# Tuning a nanobody against a Saprospiraceae CAP domain-containing protein

The starting design was a nanobody modelled against a CAP domain-containing protein from a Saprospiraceae bacterium, lying across a helical patch and the neighbouring strands and loops. Every structure and binding effect described here was computed, and none was measured.

Target: MNKYILFVIILLSSSIHFQQTKVKVFKYQYDIIQLVNEQRAKGCKCGSKKFSPLPPIAWSAQLEEAAKIQANYMSKKDILTHQGEDGKDLKSRLSRVKYIWRAYSENIADGYESTQEVFEAWMASPGHCKNIMGDYKEMGVYKVNEFWVQDFGTPKI

Starting nanobody: QVQLVESGGGLVQAGASLRLSCAASGSSTYSRVLEMGWYRQAPGKQRELVAAISMLDGRINYADSVKGRFTISRDRAKNMVYLQMNSLKPEDTAVYYCNFKIVLSGKIYDSWGQGTQVTVSS

The predicted pose of the binder on its target:
């Protein structure tokens, strides 16, 4: 009896742990990288600056975590800012999540319910458009309520 | 399709304060807004920016003539934008307009209120 109970507990624990390590991607995260990569593949004009087609950008769990930290802070304080709780910027958040960067940038937004709306808003703003069309390899996005954070990076190899 | 209605204007003496309010119609109003702001137009002059808030970077831009005296703010729950005007001067006399810059189908449109008169006597 004791051996079967222990064996069942170990199997259930291992199964639960294995399932808990699977990453769930929110629909808005799937949708935003599709919109970004569709735009990058076409190129565009950001204000007066023309951008040729670019390679697709990959998702980064570390950039997602950096975005999550900022989105939670903005939602908690009901403020739209690049400055984090420590009074510092994205560079500090990248250090905190152990992202070793060669380049980085950040888009934020407040008041958008849908992925399509925030994407169109960023594309209509030349500076935010230039970030989306930037020479980055990776991005991560996180949303808390109507606060959005989009972090871009190129890792230092 | 966004409707803006200003209120809170009036006649005051120099040194007084006023608070302007801008009510926006509909809960989806903010879903497409890039920037919320206040502009003013004095008789015989061009409409000029007073204050604006970006919904994409949180930057607030004030005209030099109002820095330190005026404060723009919003109330998300009430769909309201405010302009607190302190230490009013005769030079602040103008019609004040609420403005939203809105993106629809990748294009930027301005939505304007009807305006509210502010008159500052010496």
């Amino acid at each position: 009896m004791n051996k079967y109970i222990l064996f069942v507990i170990i199997l259930l624990s291992s199964s639960i742990h294995f399932q808990q390590t699977k990453v769930k991607v929110f629909k808005y995260q799937y949708d935003i990288i599709q919109l970004v990569n569709e735009q990058r593949a076409k190129g565009c004009k950001c204000g007066s600056k023309k951008f040729s087609p670019l390679p697709p950008i990959a998702w980064s769990a570390q950039l997602e975590e950096a975005a999550k930290i900022q989105a939670n802070y903005m939602s908690k304080k009901d403020i739209l800012t690049h400055q984090g709780e420590d009074g510092k910027d994205l560079k500090s958040r990248l250090s905190r999540v152990k992202y070793i960067w060669r380049a980085y940038s950040e888009n934020i937004a407040d008041g958008y319910e849908s992925t399509q709306e925030v994407f169109e808003a960023w594309m209509a703003s030349p500076g935010h458009c230039k970030n989306i069309m930037g020479d980055y390899k990776e991005m991560g996005v996180y949303k808390v309520n109507e606060f959005w954070v989009q972090d871009f990076g190129t890792p230092k190899i | 399709q966004v409707q803006l209605v200003e209120s809170g204007g009036g006649l005051v003496q120099a040194g007084a304060s006023l608070r302007l309010s801008c009510a926006a119609s509909g809960s989806s109003t903010y879903s497409r807004v890039l920037e919320m702001g206040w502009y003013r137009q004095a008789p015989g002059k061009q409409r000029e920016l007073v204050a604006a808030i970006s919904m994409l970077d949180g930057r607030i831009n004030y005209a030099d003539s109002v820095k330190g005296r005026f404060t723009i703010s919003r109330d998300r729950a009430k769909n309201m934008v405010y302009l607190q005007m302190n230490s009013l001067k005769p030079e602040d006399t103008a019609v004040y307009y609420c403005n939203f810059k809105i993106v629809l189908s990748g294009k930027i449109y301005d939505s304007w209120g009807q305006g509210t008169q502010v008159t500052v006597s010496s």

Numbering runs sequentially along each chain, not by an antibody scheme. In CDR2, L56 nestled among target A109, Y112, A121, W122 and H128, while M55 paired backbones with target D110. In CDR1, R32, V33 and L34 met target E117, Y112 and A121, respectively. CDR3 leaned on target E120 and A124, and framework R74 and R76 formed salt bridges within the target's acidic patch of D78, D110 and E146.

Each round was compared with the baseline, meaning the best design up to that point.

## Round 1: D57->S

The CDR2 substitution D57->S left predicted affinity essentially unchanged. Aspartate had only grazed target L80, H82, I108 and H128, and serine was similarly loose against L80, T81 and I108, suggesting that the charge mattered little. The baseline stayed.

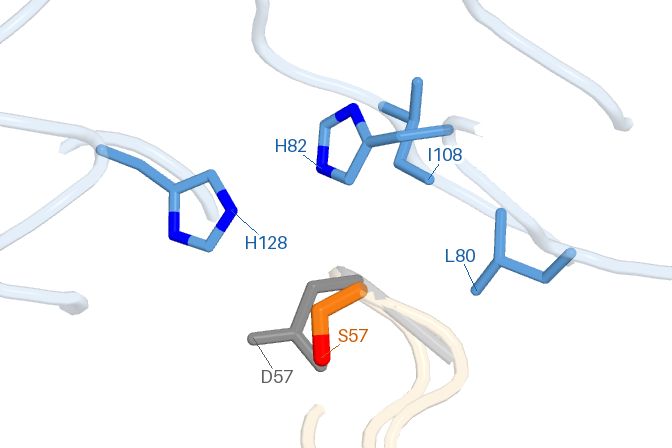
D57->S near target L80, H82, I108 and H128, with the old side chain gray, the new one orange and target residues blue. Throughout, dashed lines are the polar contacts of just the one model drawn; the text goes by what most predictions agree on, which may be fewer bonds.

## Round 2: M55->K, D57->S, I108->V

Together, M55->K and D57->S in CDR2 and I108->V in CDR3 were predicted to boost binding. K55 kept the backbone hydrogen bond with target D110 but packed against Y112 instead of D110. Lysine may suit this spot by laying its long chain along an aromatic ring while bringing positive charge to an acidic surface, although it was not tested alone.

Binder V108 touched target A124 more lightly than isoleucine had, and R32 lost its salt bridge to target E117. All three substitutions entered the baseline.

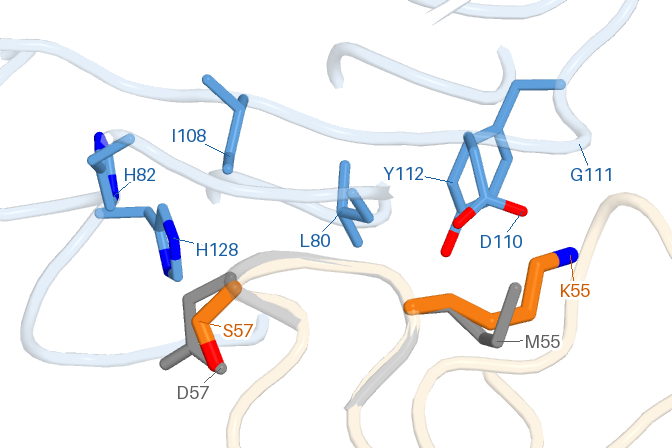
M55->K and D57->S with target L80, H82, D110, Y112 and H128.

## Round 3: S54->D, L56->F, G58->D

Predicted affinity fell sharply with S54->D, L56->F and G58->D in CDR2, and the set was dropped. S54 and G58 had skimmed target L80, while L56 filled the pocket around target Y112 and W122. The variant could not be placed reliably, so its contacts were unknown. Phenylalanine may have crowded the pocket, or the acidic target may have repelled the aspartates.

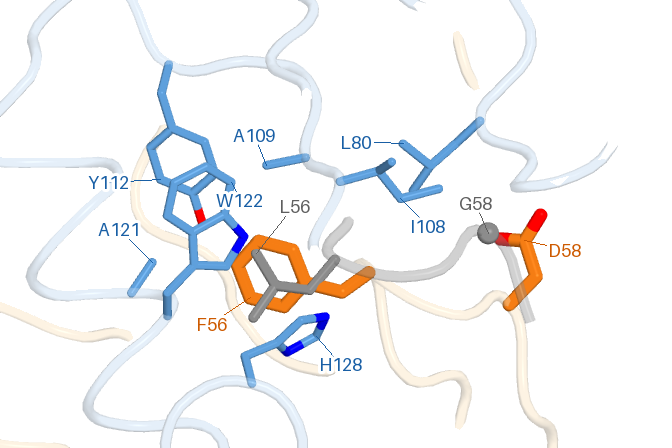
L56->F and G58->D with target L80, Y112, A121, W122 and H128.

## Round 4: Y30->A, S54->Y, K55->Y

Combining Y30->A in CDR1 with S54->Y and K55->Y was predicted to diminish binding greatly. Y30 and S54 had only brushed target G111 and L80, respectively, whereas K55 had engaged target D110 and Y112. No dependable binding arrangement emerged. Adjacent tyrosines might have been too bulky for this stretch of CDR2, but the effects could not be separated. None was kept.

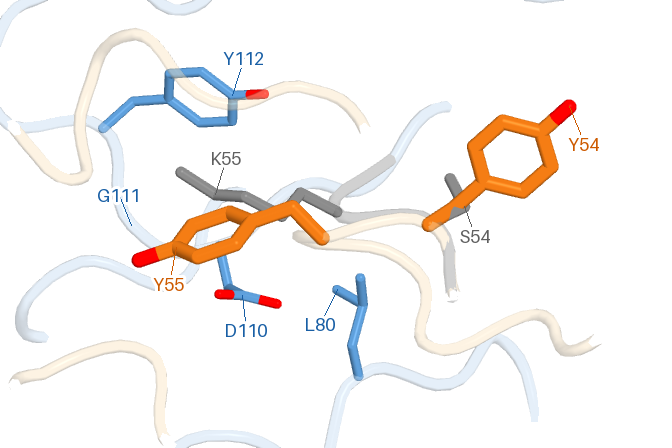
K55->Y and S54->Y laid onto the earlier design's pose, beside target L80, D110, G111 and Y112.

## Round 5: K55->L

On its own, K55->L caused a large fall in predicted affinity. Lysine had rested against target Y112, but with leucine the nanobody's placement became uncertain. Charge loss seems an incomplete explanation, since neutral methionine had been accommodated at the start. The position probably prefers a long, flexible, unbranched chain, and K55 stayed.

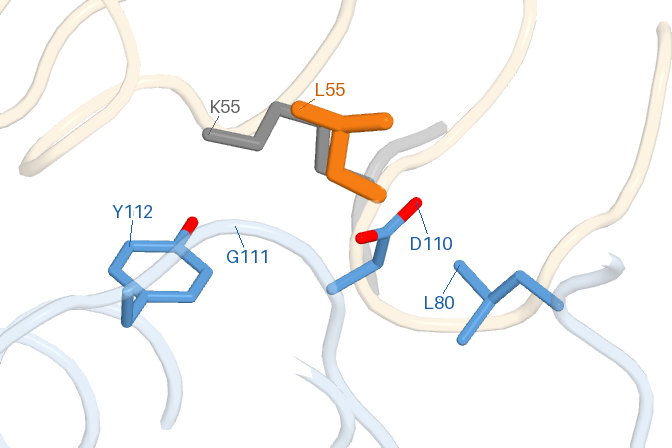
K55->L beside target L80, D110, G111 and Y112.

## Round 6: S54->T

The substitution S54->T was predicted to diminish binding and was not retained. Both residues made only glancing contact with target L80. Elsewhere, K55 gained packing and a hydrogen bond with target G111, and V103 reached target E120, but L34 came off target A121. The extra methyl may have nudged the loops, and the added contacts did not yield a better prediction.

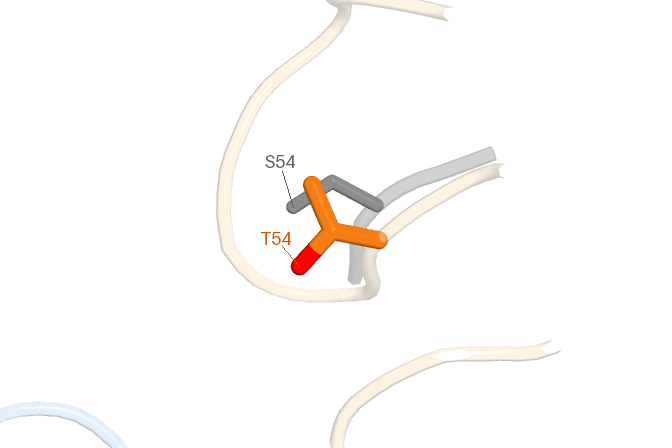
S54->T, with no target residue close enough to be drawn.

## Round 7: L56->G

With L56->G, predicted affinity fell steeply. Leucine had packed against target A109, Y112, A121, W122 and H128, with its backbone hydrogen-bonded to H128, while the glycine variant had no trustworthy pose. Removing the side chain likely emptied this largely hydrophobic pocket and loosened CDR2. The baseline kept leucine.

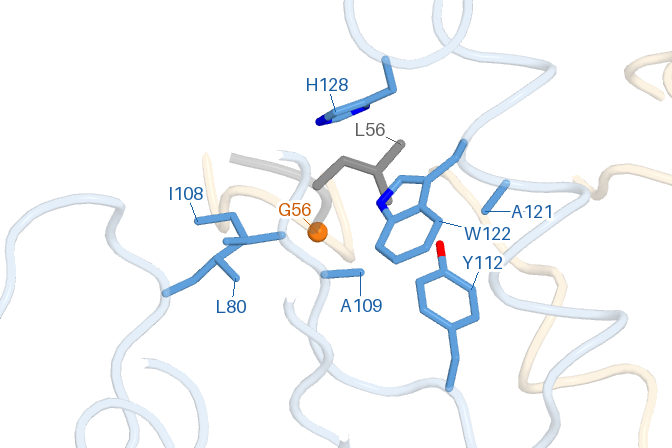
L56->G among target A109, Y112, A121, W122 and H128.

## Round 8: L34->I

Predicted affinity held about level after L34->I in CDR1. Either isomer packed on target A121, whose small nonpolar side chain apparently accepts both shapes. Binder L56 lost its packing on target W122 without an evident net cost. The baseline was unchanged.

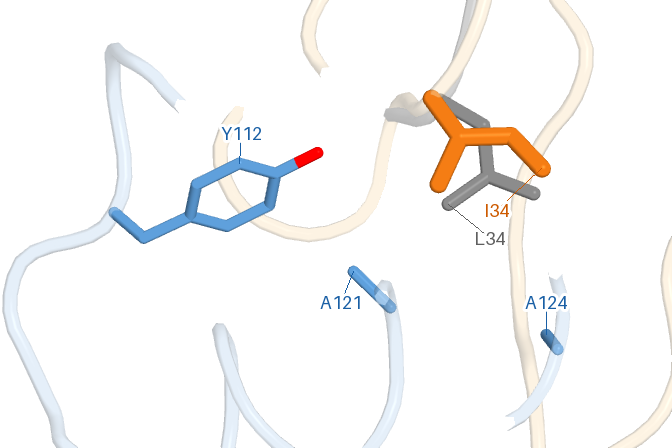
L34->I facing target Y112, A121 and A124.

## Round 9: Y30->F, S31->G, L56->W, S57->A

The set Y30->F, S31->G, L56->W and S57->A was predicted to diminish binding severely and was discarded. Y30 and S57 had been peripheral, but S31 had hydrogen-bonded to target E117 and L56 had occupied the pocket. The new complex was too uncertain to read, leaving tryptophan's bulk and the loss of the S31 hydroxyl as plausible causes.

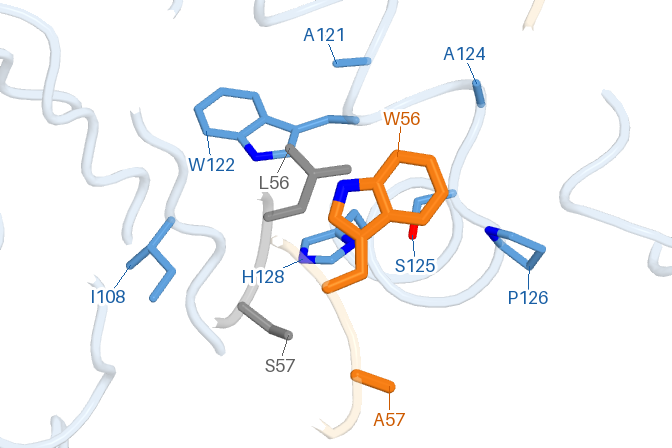
L56->W and S57->A laid onto the earlier design's pose, near target I108, A121, W122, S125 and H128.

## Round 10: S28->K, K55->L, S57->D, I102->L

A large fall in predicted affinity followed S28->K, K55->L, S57->D and I102->L, so the baseline stood. Binder positions 28 and 102 had no stable target contact before or after. L55 preserved the backbone bond with target D110 but lost the packing on Y112, while D57 and V103 gained packing on target H128 and E120, respectively. Given round 5, leucine at 55 was the likeliest cause.

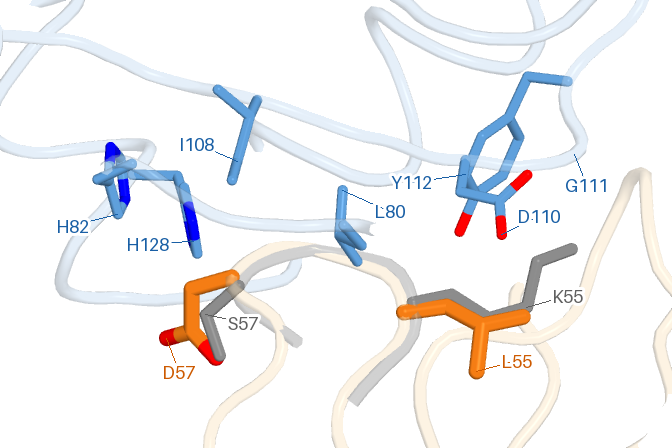
K55->L and S57->D with target L80, H82, D110, Y112 and H128.

## Round 11: R32->K, L56->F, G58->M

Introducing R32->K, L56->F and G58->M was predicted to diminish binding substantially, and none carried forward. In the baseline, R32 formed a salt bridge with target E120, and G58 lay lightly against target L80. The variant found no convincing placement. It shared phenylalanine at 56 with round 3, which suggested pocket crowding without isolating it.

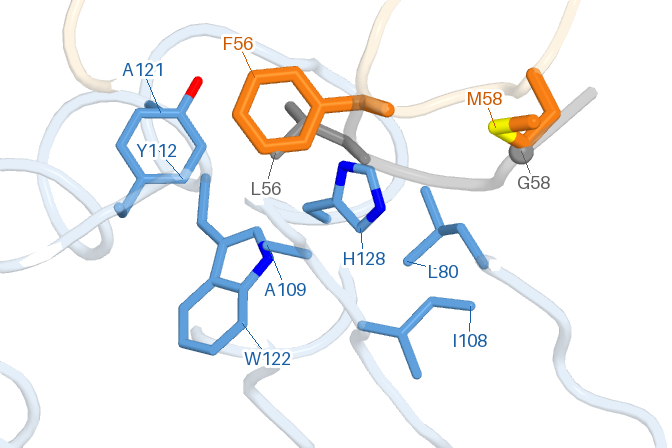
L56->F and G58->M with target L80, Y112, A121, W122 and H128.

## Round 12: V33->A

Predicted affinity rose with V33->A in CDR1, which joined the baseline. This residue hydrogen-bonded to target Y112 through its backbone, so trimming the side chain preserved the contact. Meanwhile, K55 gained packing on target G111 and a hydrogen bond to its backbone, and R74 added a salt bridge to target D78. The smaller residue may have let the nanobody settle more snugly.

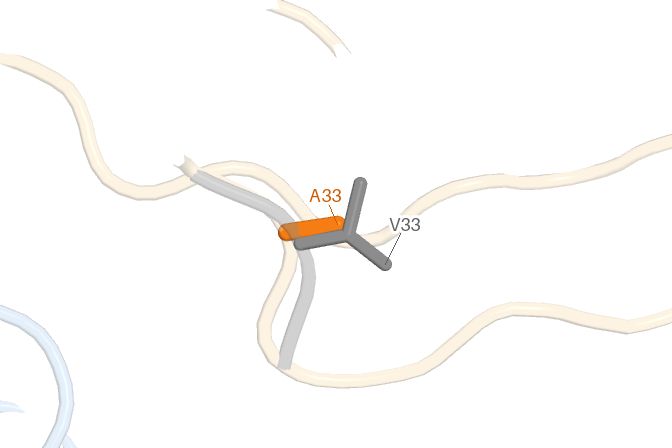
V33->A, with no target residue near enough to appear.

## Round 13: L56->W

Tested alone, L56->W was predicted to diminish binding drastically. Leucine's close fit between target A109, Y112, A121, W122 and H128 gave way to an unresolved pose. Alongside the glycine result, this suggested a pocket that needs filling but has no room for a large ring system. L56 remained.

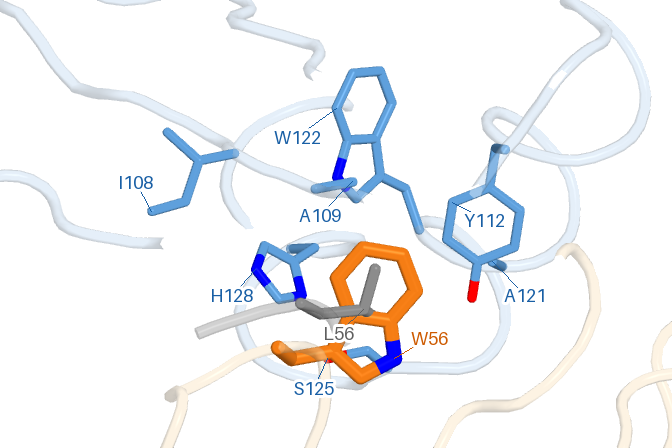
L56->W among target A109, Y112, A121, W122 and H128.

## Round 14: L34->I, R59->I, L104->V, Y109->E

The combination of L34->I, R59->I, L104->V and Y109->E was predicted to boost binding and became the baseline. I34 still packed on target A121, and binder positions 59, 104 and 109 made no lasting target contact in either form. R76 gained packing on target E146, while V103 lost it on target E120. These contacts did not clearly explain the gain, and L34->I alone had been neutral earlier.

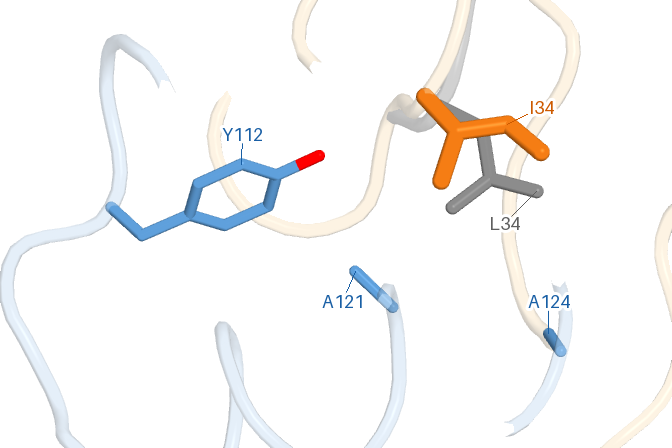
L34->I alongside target Y112, A121 and A124.

## Round 15: Y30->N, S31->H, A33->I, V103->L

Predicted affinity fell far with Y30->N, S31->H, A33->I and V103->L, and the set was rejected. Position 30 stayed off the target, H31 kept the hydrogen bond to target E117 and added packing, I33 kept its backbone bond to target Y112, and L103 reached target E120 as well as A124.

However, K55 lost its packing on target G111 and Y112, and R74 lost its bridge to target D78. That partly reversed round 12, hinting at excess bulk at position 33, though the other substitutions could have contributed.

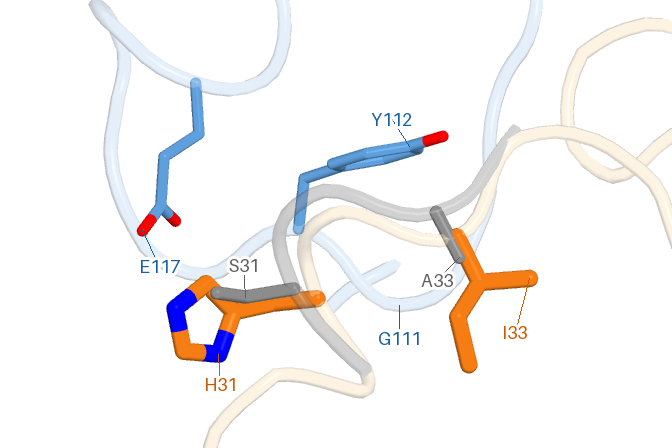
S31->H and A33->I near target G111, Y112 and E117.

## The resulting design and what the target wants

The best design came from round 14, with predicted affinity far above the start. It carried V33->A, L34->I, M55->K, D57->S, R59->I, L104->V, I108->V and Y109->E.

Final nanobody: QVQLVESGGGLVQAGASLRLSCAASGSSTYSRAIEMGWYRQAPGKQRELVAAISKLSGIINYADSVKGRFTISRDRAKNMVYLQMNSLKPEDTAVYYCNFKIVVSGKVEDSWGQGTQVTVSS

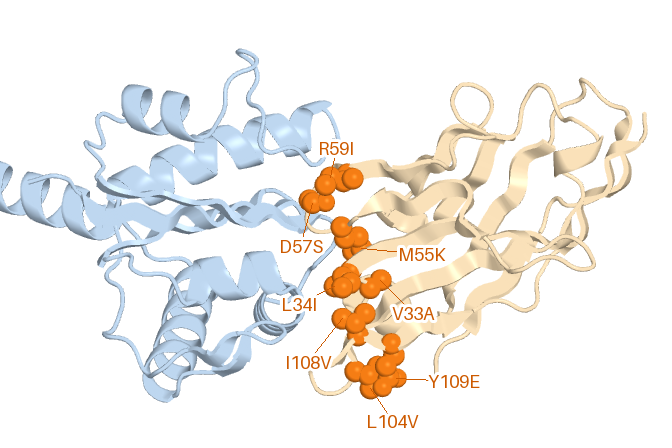
The final complex, with the target pale blue, the binder pale orange and side chains that differ from the start as orange spheres.

The predictions favor leucine at binder position 56, in the pocket by target Y112 and H128, and a long, unbranched residue such as lysine at 55, paired with the backbone of target D110. In CDR1 they favor a small residue at 33 and accept leucine or isoleucine at 34. S31 against target E117, V103 against target A124, and R74 and R76 against the acidic patch completed the modelled interface, although none was varied alone.

The predictions argue against glycine or tryptophan at 56, leucine at 55 and threonine at 54. Phenylalanine at 56, tyrosine at 55 and isoleucine at 33 also look unfavorable, but appeared only alongside other substitutions.